The target is a DUF1450 domain-containing protein from Allobacillus.

Target sequence: MNPIIEFCVNNIASGSQEAFEKLEKDPSLDVIEYGCTSHCGICASFLFAIVNGEAVMADDPDELVDKVYKHLEENPLF

Starting binder sequence: SRVLHLKRIFEKNSRMLLNRLRQTEMEIRRVARALEHASHGERSALERQFAIALKHRRFLRRAMARMREENKEILKEAIEAELRD

Here is the predicted structure of the unmutated complex.
């Protein structure tokens, strides 16, 4: 099973688009956007993605991508 | 045992996907109710939200199905390995 990476559409519009597009190109990852109108403090302050149910946060898209891959190395599904 | 350890991992991953699916179902219901009361100006955005939520649910359902099949294969191999020992 590929790791599951979920991006909030509001966070994509606020700056995570580049990270979403980069991760979407990786065939080893299952990447999807989702809609949520409940804003958590994370969305107002950080770029973020949900990686296998856990939030990963960064200040810019390149950092977000690096942290997603680091999270996957440290937290394998199996 | 290794088989028992694998079953615990699979239960954790199943709960994670089921929790994400539950959240998606709640979002679908919320948007459907909002569409019942939508003004002309609100409808287009709500329809986009609904399409995104349905696609997200389909994605998670497919991930769950793949995980279930992989878990069966991994458990089968682990059981067979223990029988060889």
């Amino acid at each position: 099973m590929n790791p599951i990476i979920e991006f909030c559409v509001n966070n994509i519009a606020s700056g995570s688009q580049e990270a979403f597009e980069k991760l979407e190109k990786d065939p080893s990852l299952d990447v999807i956007e989702y809609g949520c109108t409940s804003h958590c403090g994370i969305c107002a302050s950080f770029l973020f993605a949900i990686v296998n149910g856990e939030a990963v946060m960064a200040d810019d898209p390149d950092e977000l991508v690096d942290k997603v891959y680091k999270h996957l190395e440290e937290n394998p599904l199996f | 045992s290794r088989v028992l350890h694998l079953k615990r991992i699979f239960e954790k991953n199943s709960r994670m996907l089921l929790n994400r699916l539950r959240q998606t179902e709640m979002e679908i219901r919320r948007v459907a109710r909002a569409l019942e009361h939508a003004s002309h100006g609100e409808r287009s955005a709500l329809e986009r939200q609904f399409a995104i939520a349905l696609k997200h649910r389909r994605f998670l359902r497919r991930a769950m199905a793949r995980m279930r099949e992989e878990n069966k294969e991994i458990l089968k191999e682990a059981i067979e390995a223990e029988l060889r020992d």

All structures and effects on binding described here are computed predictions, not laboratory measurements.

What does I52Y, in the binder's second helix, do to the starting design? It is predicted to be severely damaging. Ile52 packs against the target's Val9, Glu33 and Tyr34, whereas the variant cannot be placed reliably on the target. Tyrosine may be too large for a site that suits a compact, branched side chain.

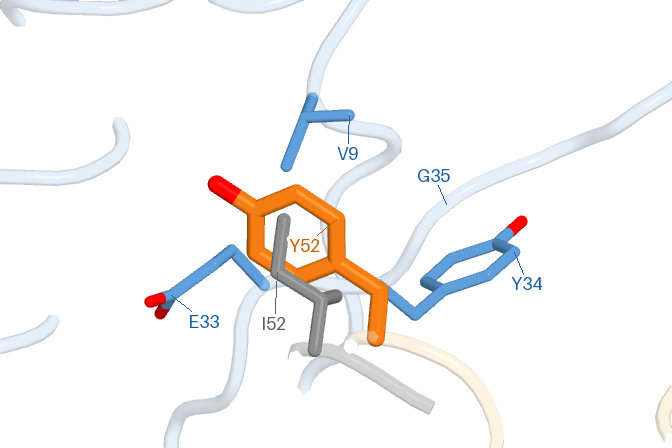
I52Y beside the target's Val9, Glu33, Tyr34 and Gly35, with the old side chain gray, the new one orange and target residues blue. Each close-up shows one of several predicted models, with close polar atoms joined by dashes; the text counts only contacts that most of the models share.

How do R2K in the first helix and L60E in the second fare together? They underperform badly in silico, leaving no dependable binding arrangement. The binder's Arg2 has no stable target contact, while its Leu60 grazes the target's Ile4 and Glu6. Adding an acid near Glu6 could cause repulsion, though neither mutation is tested alone.

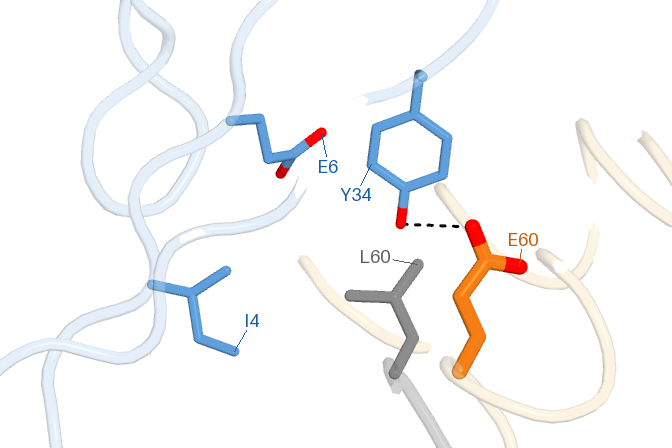
L60E near the target's Ile4, Glu6 and Tyr34.

What follows from L6Y in the first helix with R66H in the second? The pair is predicted to be very harmful, and the complex becomes uncertain. The binder's Leu6 makes no lasting target contact, but its Arg66 forms a salt bridge with the target's Asp30. Shorter, mostly neutral histidine is unlikely to preserve that bridge, though the tyrosine could also contribute.

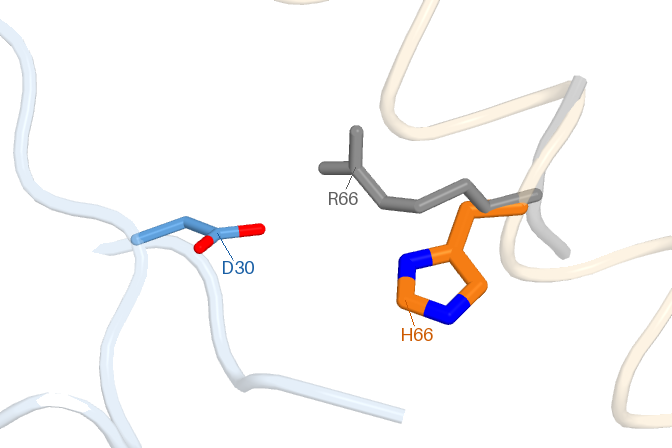
R66H with the target's Asp30.

What is the effect of L17F, in the first helix? It underperforms in silico. Leucine and phenylalanine both pack against the target's Met1 and Ile4, so the contacts leave the decline unexplained.

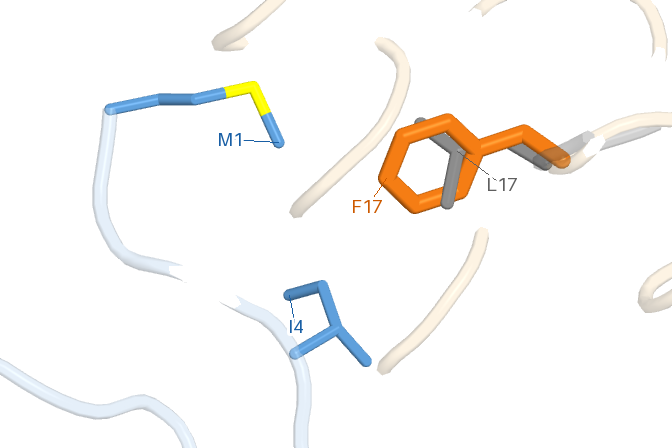
L17F beside the target's Met1 and Ile4.

How does K55R, in the second helix, compare? It outperforms the starting design in silico and becomes the running best. Both side chains rest on the target's Ile32. Arginine's broad, charged tip may pair better with the target's nearby Glu33, although this trial shows no new contact.

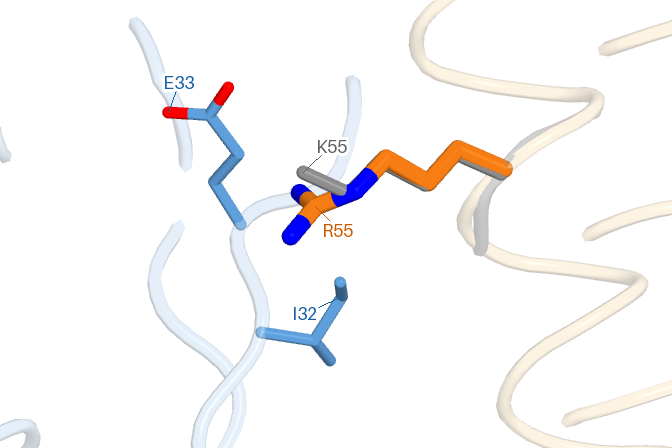
K55R beside the target's Ile32 and Glu33.

What happens with Q23D in the first helix and A63V in the second? A large loss is predicted. Binder position 23 has no consistent target contact either way. Val63 packs on the target's Ile4, which alanine only brushes, but the binder's Phe59 loses the target's Val31. Crowding by valine is one possibility, and an unwelcome charge from aspartate is another.

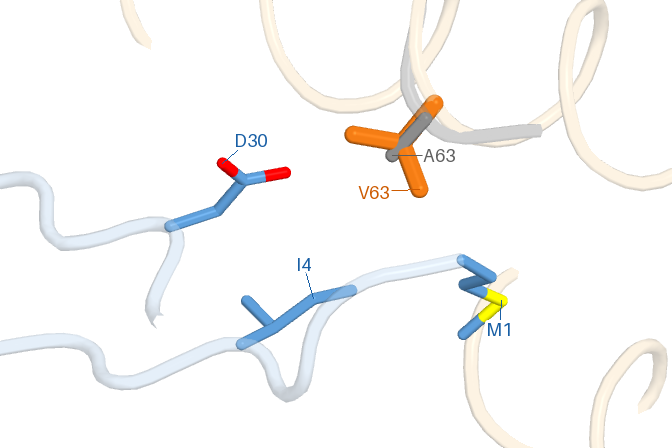
A63V near the target's Met1, Ile4 and Asp30.

How does the second helix take I74R? The mutation is predicted to be advantageous and is carried forward. Like isoleucine, arginine packs on the target's Phe78, and its flat, positive tip may suit the aromatic ring. The binder's Ala63 also gains packing on the target's Ile4, while the binder's Glu70 shifts its packing from the target's Met1 to Phe78.

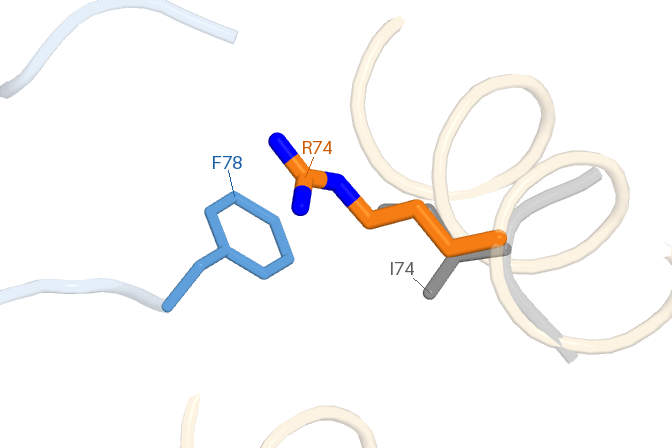
I74R beside the target's Phe78.

What comes of combining I9E in the first helix with R74N in the second? The variant greatly underperforms the running best in silico. Glu9 still meets the target's Phe78, as isoleucine does, but the short Asn74 no longer holds it. The binder's Glu70 also leaves that ring, and its Asn13 loses a hydrogen bond to the backbone of the target's Leu77. Together, the mutations appear to loosen the hold on the target's tail.

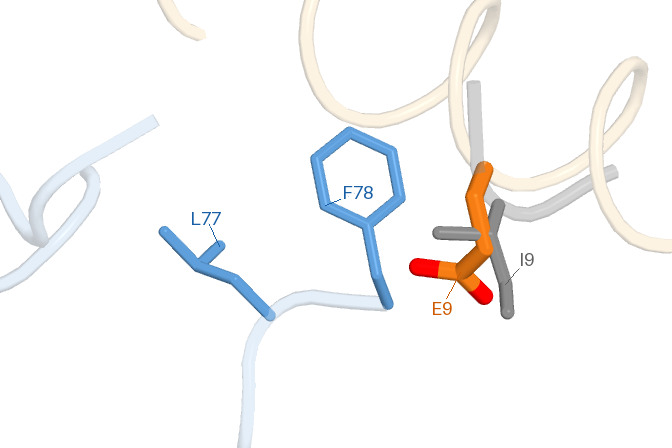
I9E near the target's Leu77 and Phe78.

What about F59E and R66K, both in the second helix? They are predicted to be highly damaging, and no credible complex emerges. The binder's Phe59 covers the target's Ile4, Asp30, Val31 and Ile32, so glutamate would bring negative charge to a largely nonpolar patch bordered by an acid. That seems the likelier problem, since lysine keeps Arg66's charge, but the effects are not separated.

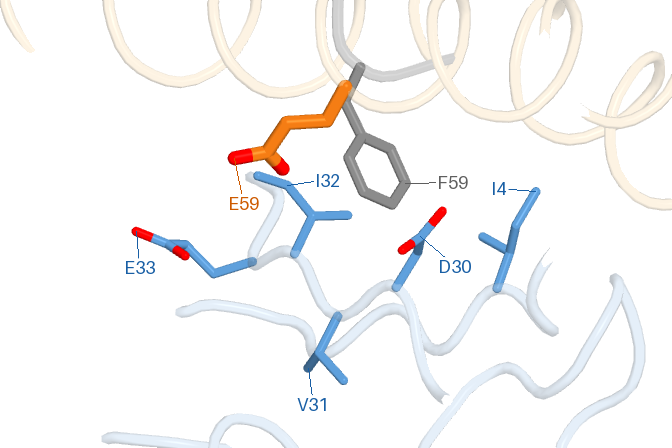
F59E laid onto the earlier design's pose, with the target's Ile4, Asp30, Val31, Ile32 and Glu33.

Where does E70M, in the second helix, leave the design? It is predicted to be tolerated, with little change, so the running best keeps glutamate. Glu70 hydrogen-bonds to the backbone of the target's Met1 and packs on its Phe78. Methionine gives up the bond but packs on both, which may be an even trade.

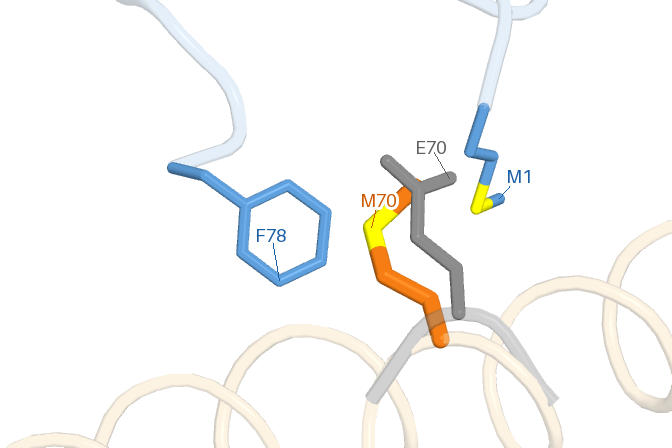
E70M with the target's Met1 and Phe78.

How do K12R in the first helix and Q49L in the second perform? The pair is predicted to be helpful, and both join the running best. Neither original residue holds a steady target contact. Arg12 now hydrogen-bonds to the backbone of the target's Leu77, and Leu49 lightly touches its Val9 and Gly35. The binder's Glu27 gains the target's Gly35, while the binder's Leu17 loses the target's Ile4. Either mutation could contribute to the gain.

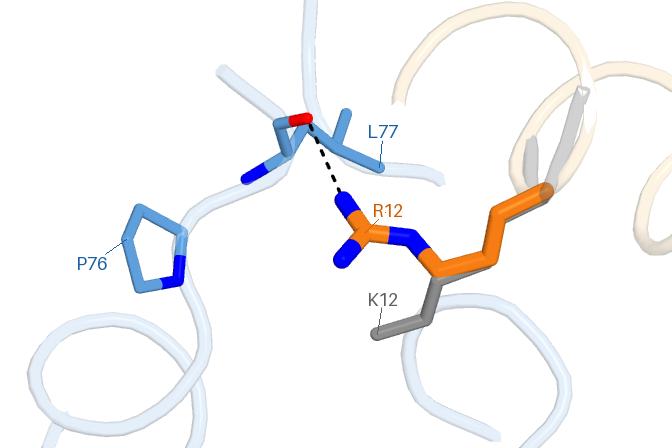
K12R near the target's Pro76 and Leu77.

What does R12E then do in the first helix? It is predicted to be harmful. The bond to the backbone of the target's Leu77 disappears, and the binder's Glu70 slips off the target's Phe78. Arginine can donate a hydrogen bond to a backbone carbonyl and glutamate cannot, which probably contributes to the decline.

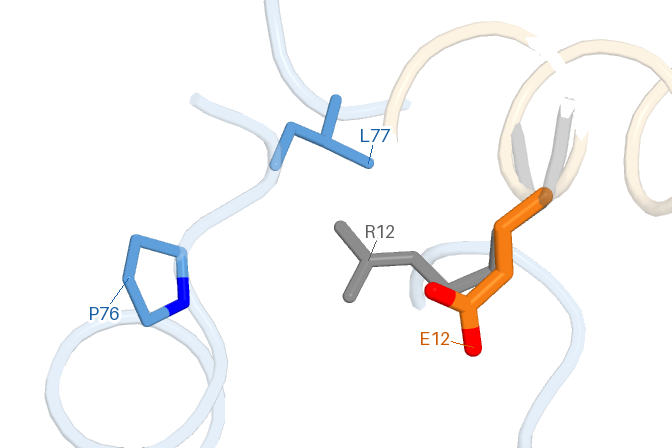
R12E near the target's Pro76 and Leu77.

What results from E27K in the first helix with L60A in the second? The design underperforms drastically in silico, with no trustworthy placement on the target. The binder's Glu27 packs on the target's Gly35 and Cys36 and hydrogen-bonds to the Cys36 backbone, a bond lysine is unlikely to reproduce. The binder's Leu60 only skims the target but may support the helices, so either mutation could be responsible.

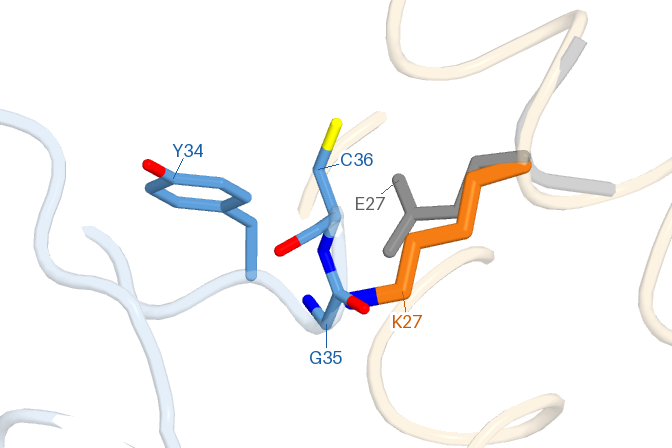
E27K laid onto the earlier design's pose, with the target's Tyr34, Gly35 and Cys36.

How do A53S and N71T, both in the second helix, turn out? They outperform the running best in silico and are kept. Ser53 makes faint contact with the target's Gly35, unlike alanine, and Thr71 grazes the target's Phe78, as asparagine does. Elsewhere, the binder's Arg20, Arg30 and Leu49 gain contacts with the target's Ile50, Thr37 and Gly35 respectively, while the binder's Phe10 loses Phe78. The benefit may come indirectly, from a small shift in fit.

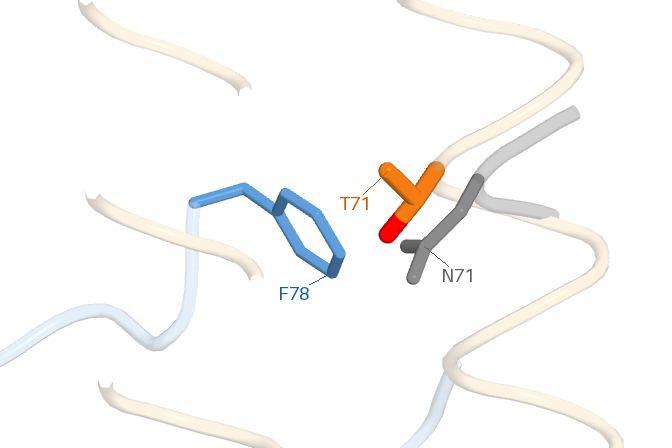
N71T near the target's Phe78.

What does F59I do in the second helix? It is predicted to be damaging. Phenylalanine spans the target's Ile4, Asp30, Val31 and Ile32, but isoleucine retains only Ile32. Being nonpolar is apparently not enough, and the ring's breadth seems to matter.

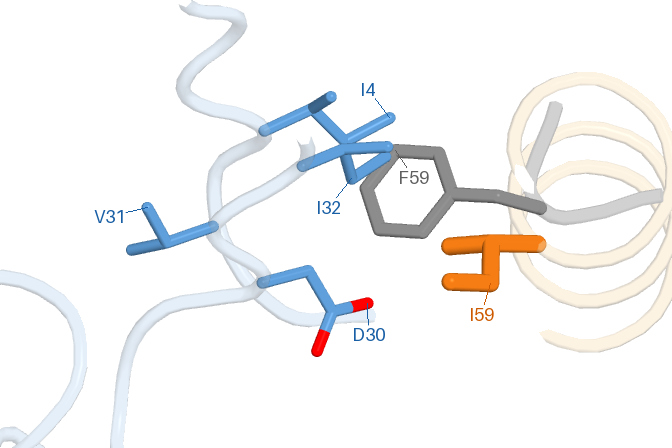
F59I with the target's Ile4, Asp30, Val31 and Ile32.

And H56F, in the second helix? It underperforms the running best in silico. Both rings pack on the target's Ile32 and Tyr34, but phenylalanine merely rests against the target's Glu6, where histidine forms a hydrogen bond. Leaving that acid beside a nonpolar ring probably outweighs the added packing.

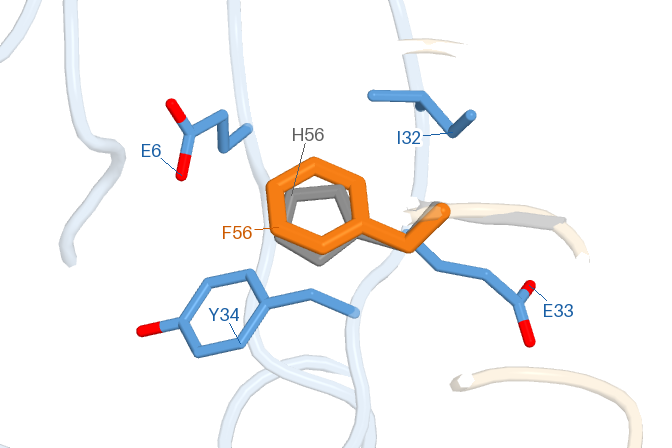
H56F among the target's Glu6, Ile32, Glu33 and Tyr34.

The best design overall carries K12R, Q49L, A53S, K55R, N71T and I74R. It far outperforms the starting design in silico, and its interface is predicted with confidence.

Final binder sequence: SRVLHLKRIFERNSRMLLNRLRQTEMEIRRVARALEHASHGERSALERLFAISLRHRRFLRRAMARMREETKERLKEAIEAELRD

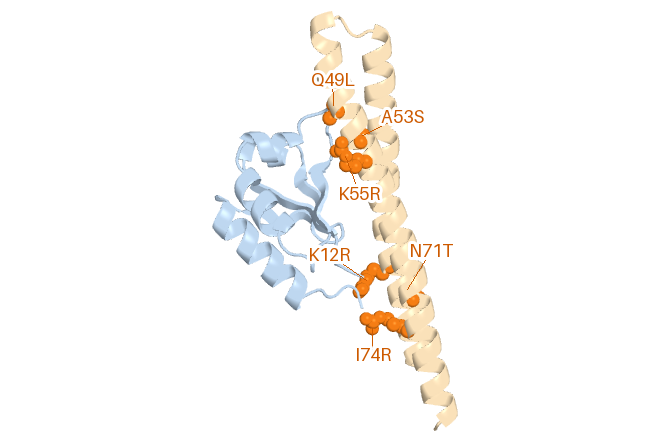
The whole final complex, with the target pale blue, the binder pale orange and side chains that differ from the start as orange spheres.

Along the target's strands, the predictions favor a broad aromatic ring at binder position 59, a compact nonpolar side chain at 52, and a ring at 56 that can hydrogen-bond to the target's Glu6. The binder's Arg20 forms a salt bridge with that same acid, and its Arg55 forms one with the target's Glu33 in the final design.

At the target's tail, they favor arginine at binder positions 12 and 74, bonding to the Leu77 backbone and packing on Phe78. The binder's Asn13 and Ile9 assist there, and position 70 accepts glutamate or methionine. The binder's Glu27 and Arg30 hydrogen-bond to the target's loop residue Thr37.

The predictions disfavor larger aromatic side chains at binder positions 17 and 52, an acid at 12, a smaller side chain at 59, and a purely nonpolar ring at 56. Replacing the binder's Leu60 or Arg66 also looks risky, although that evidence comes only from paired mutations.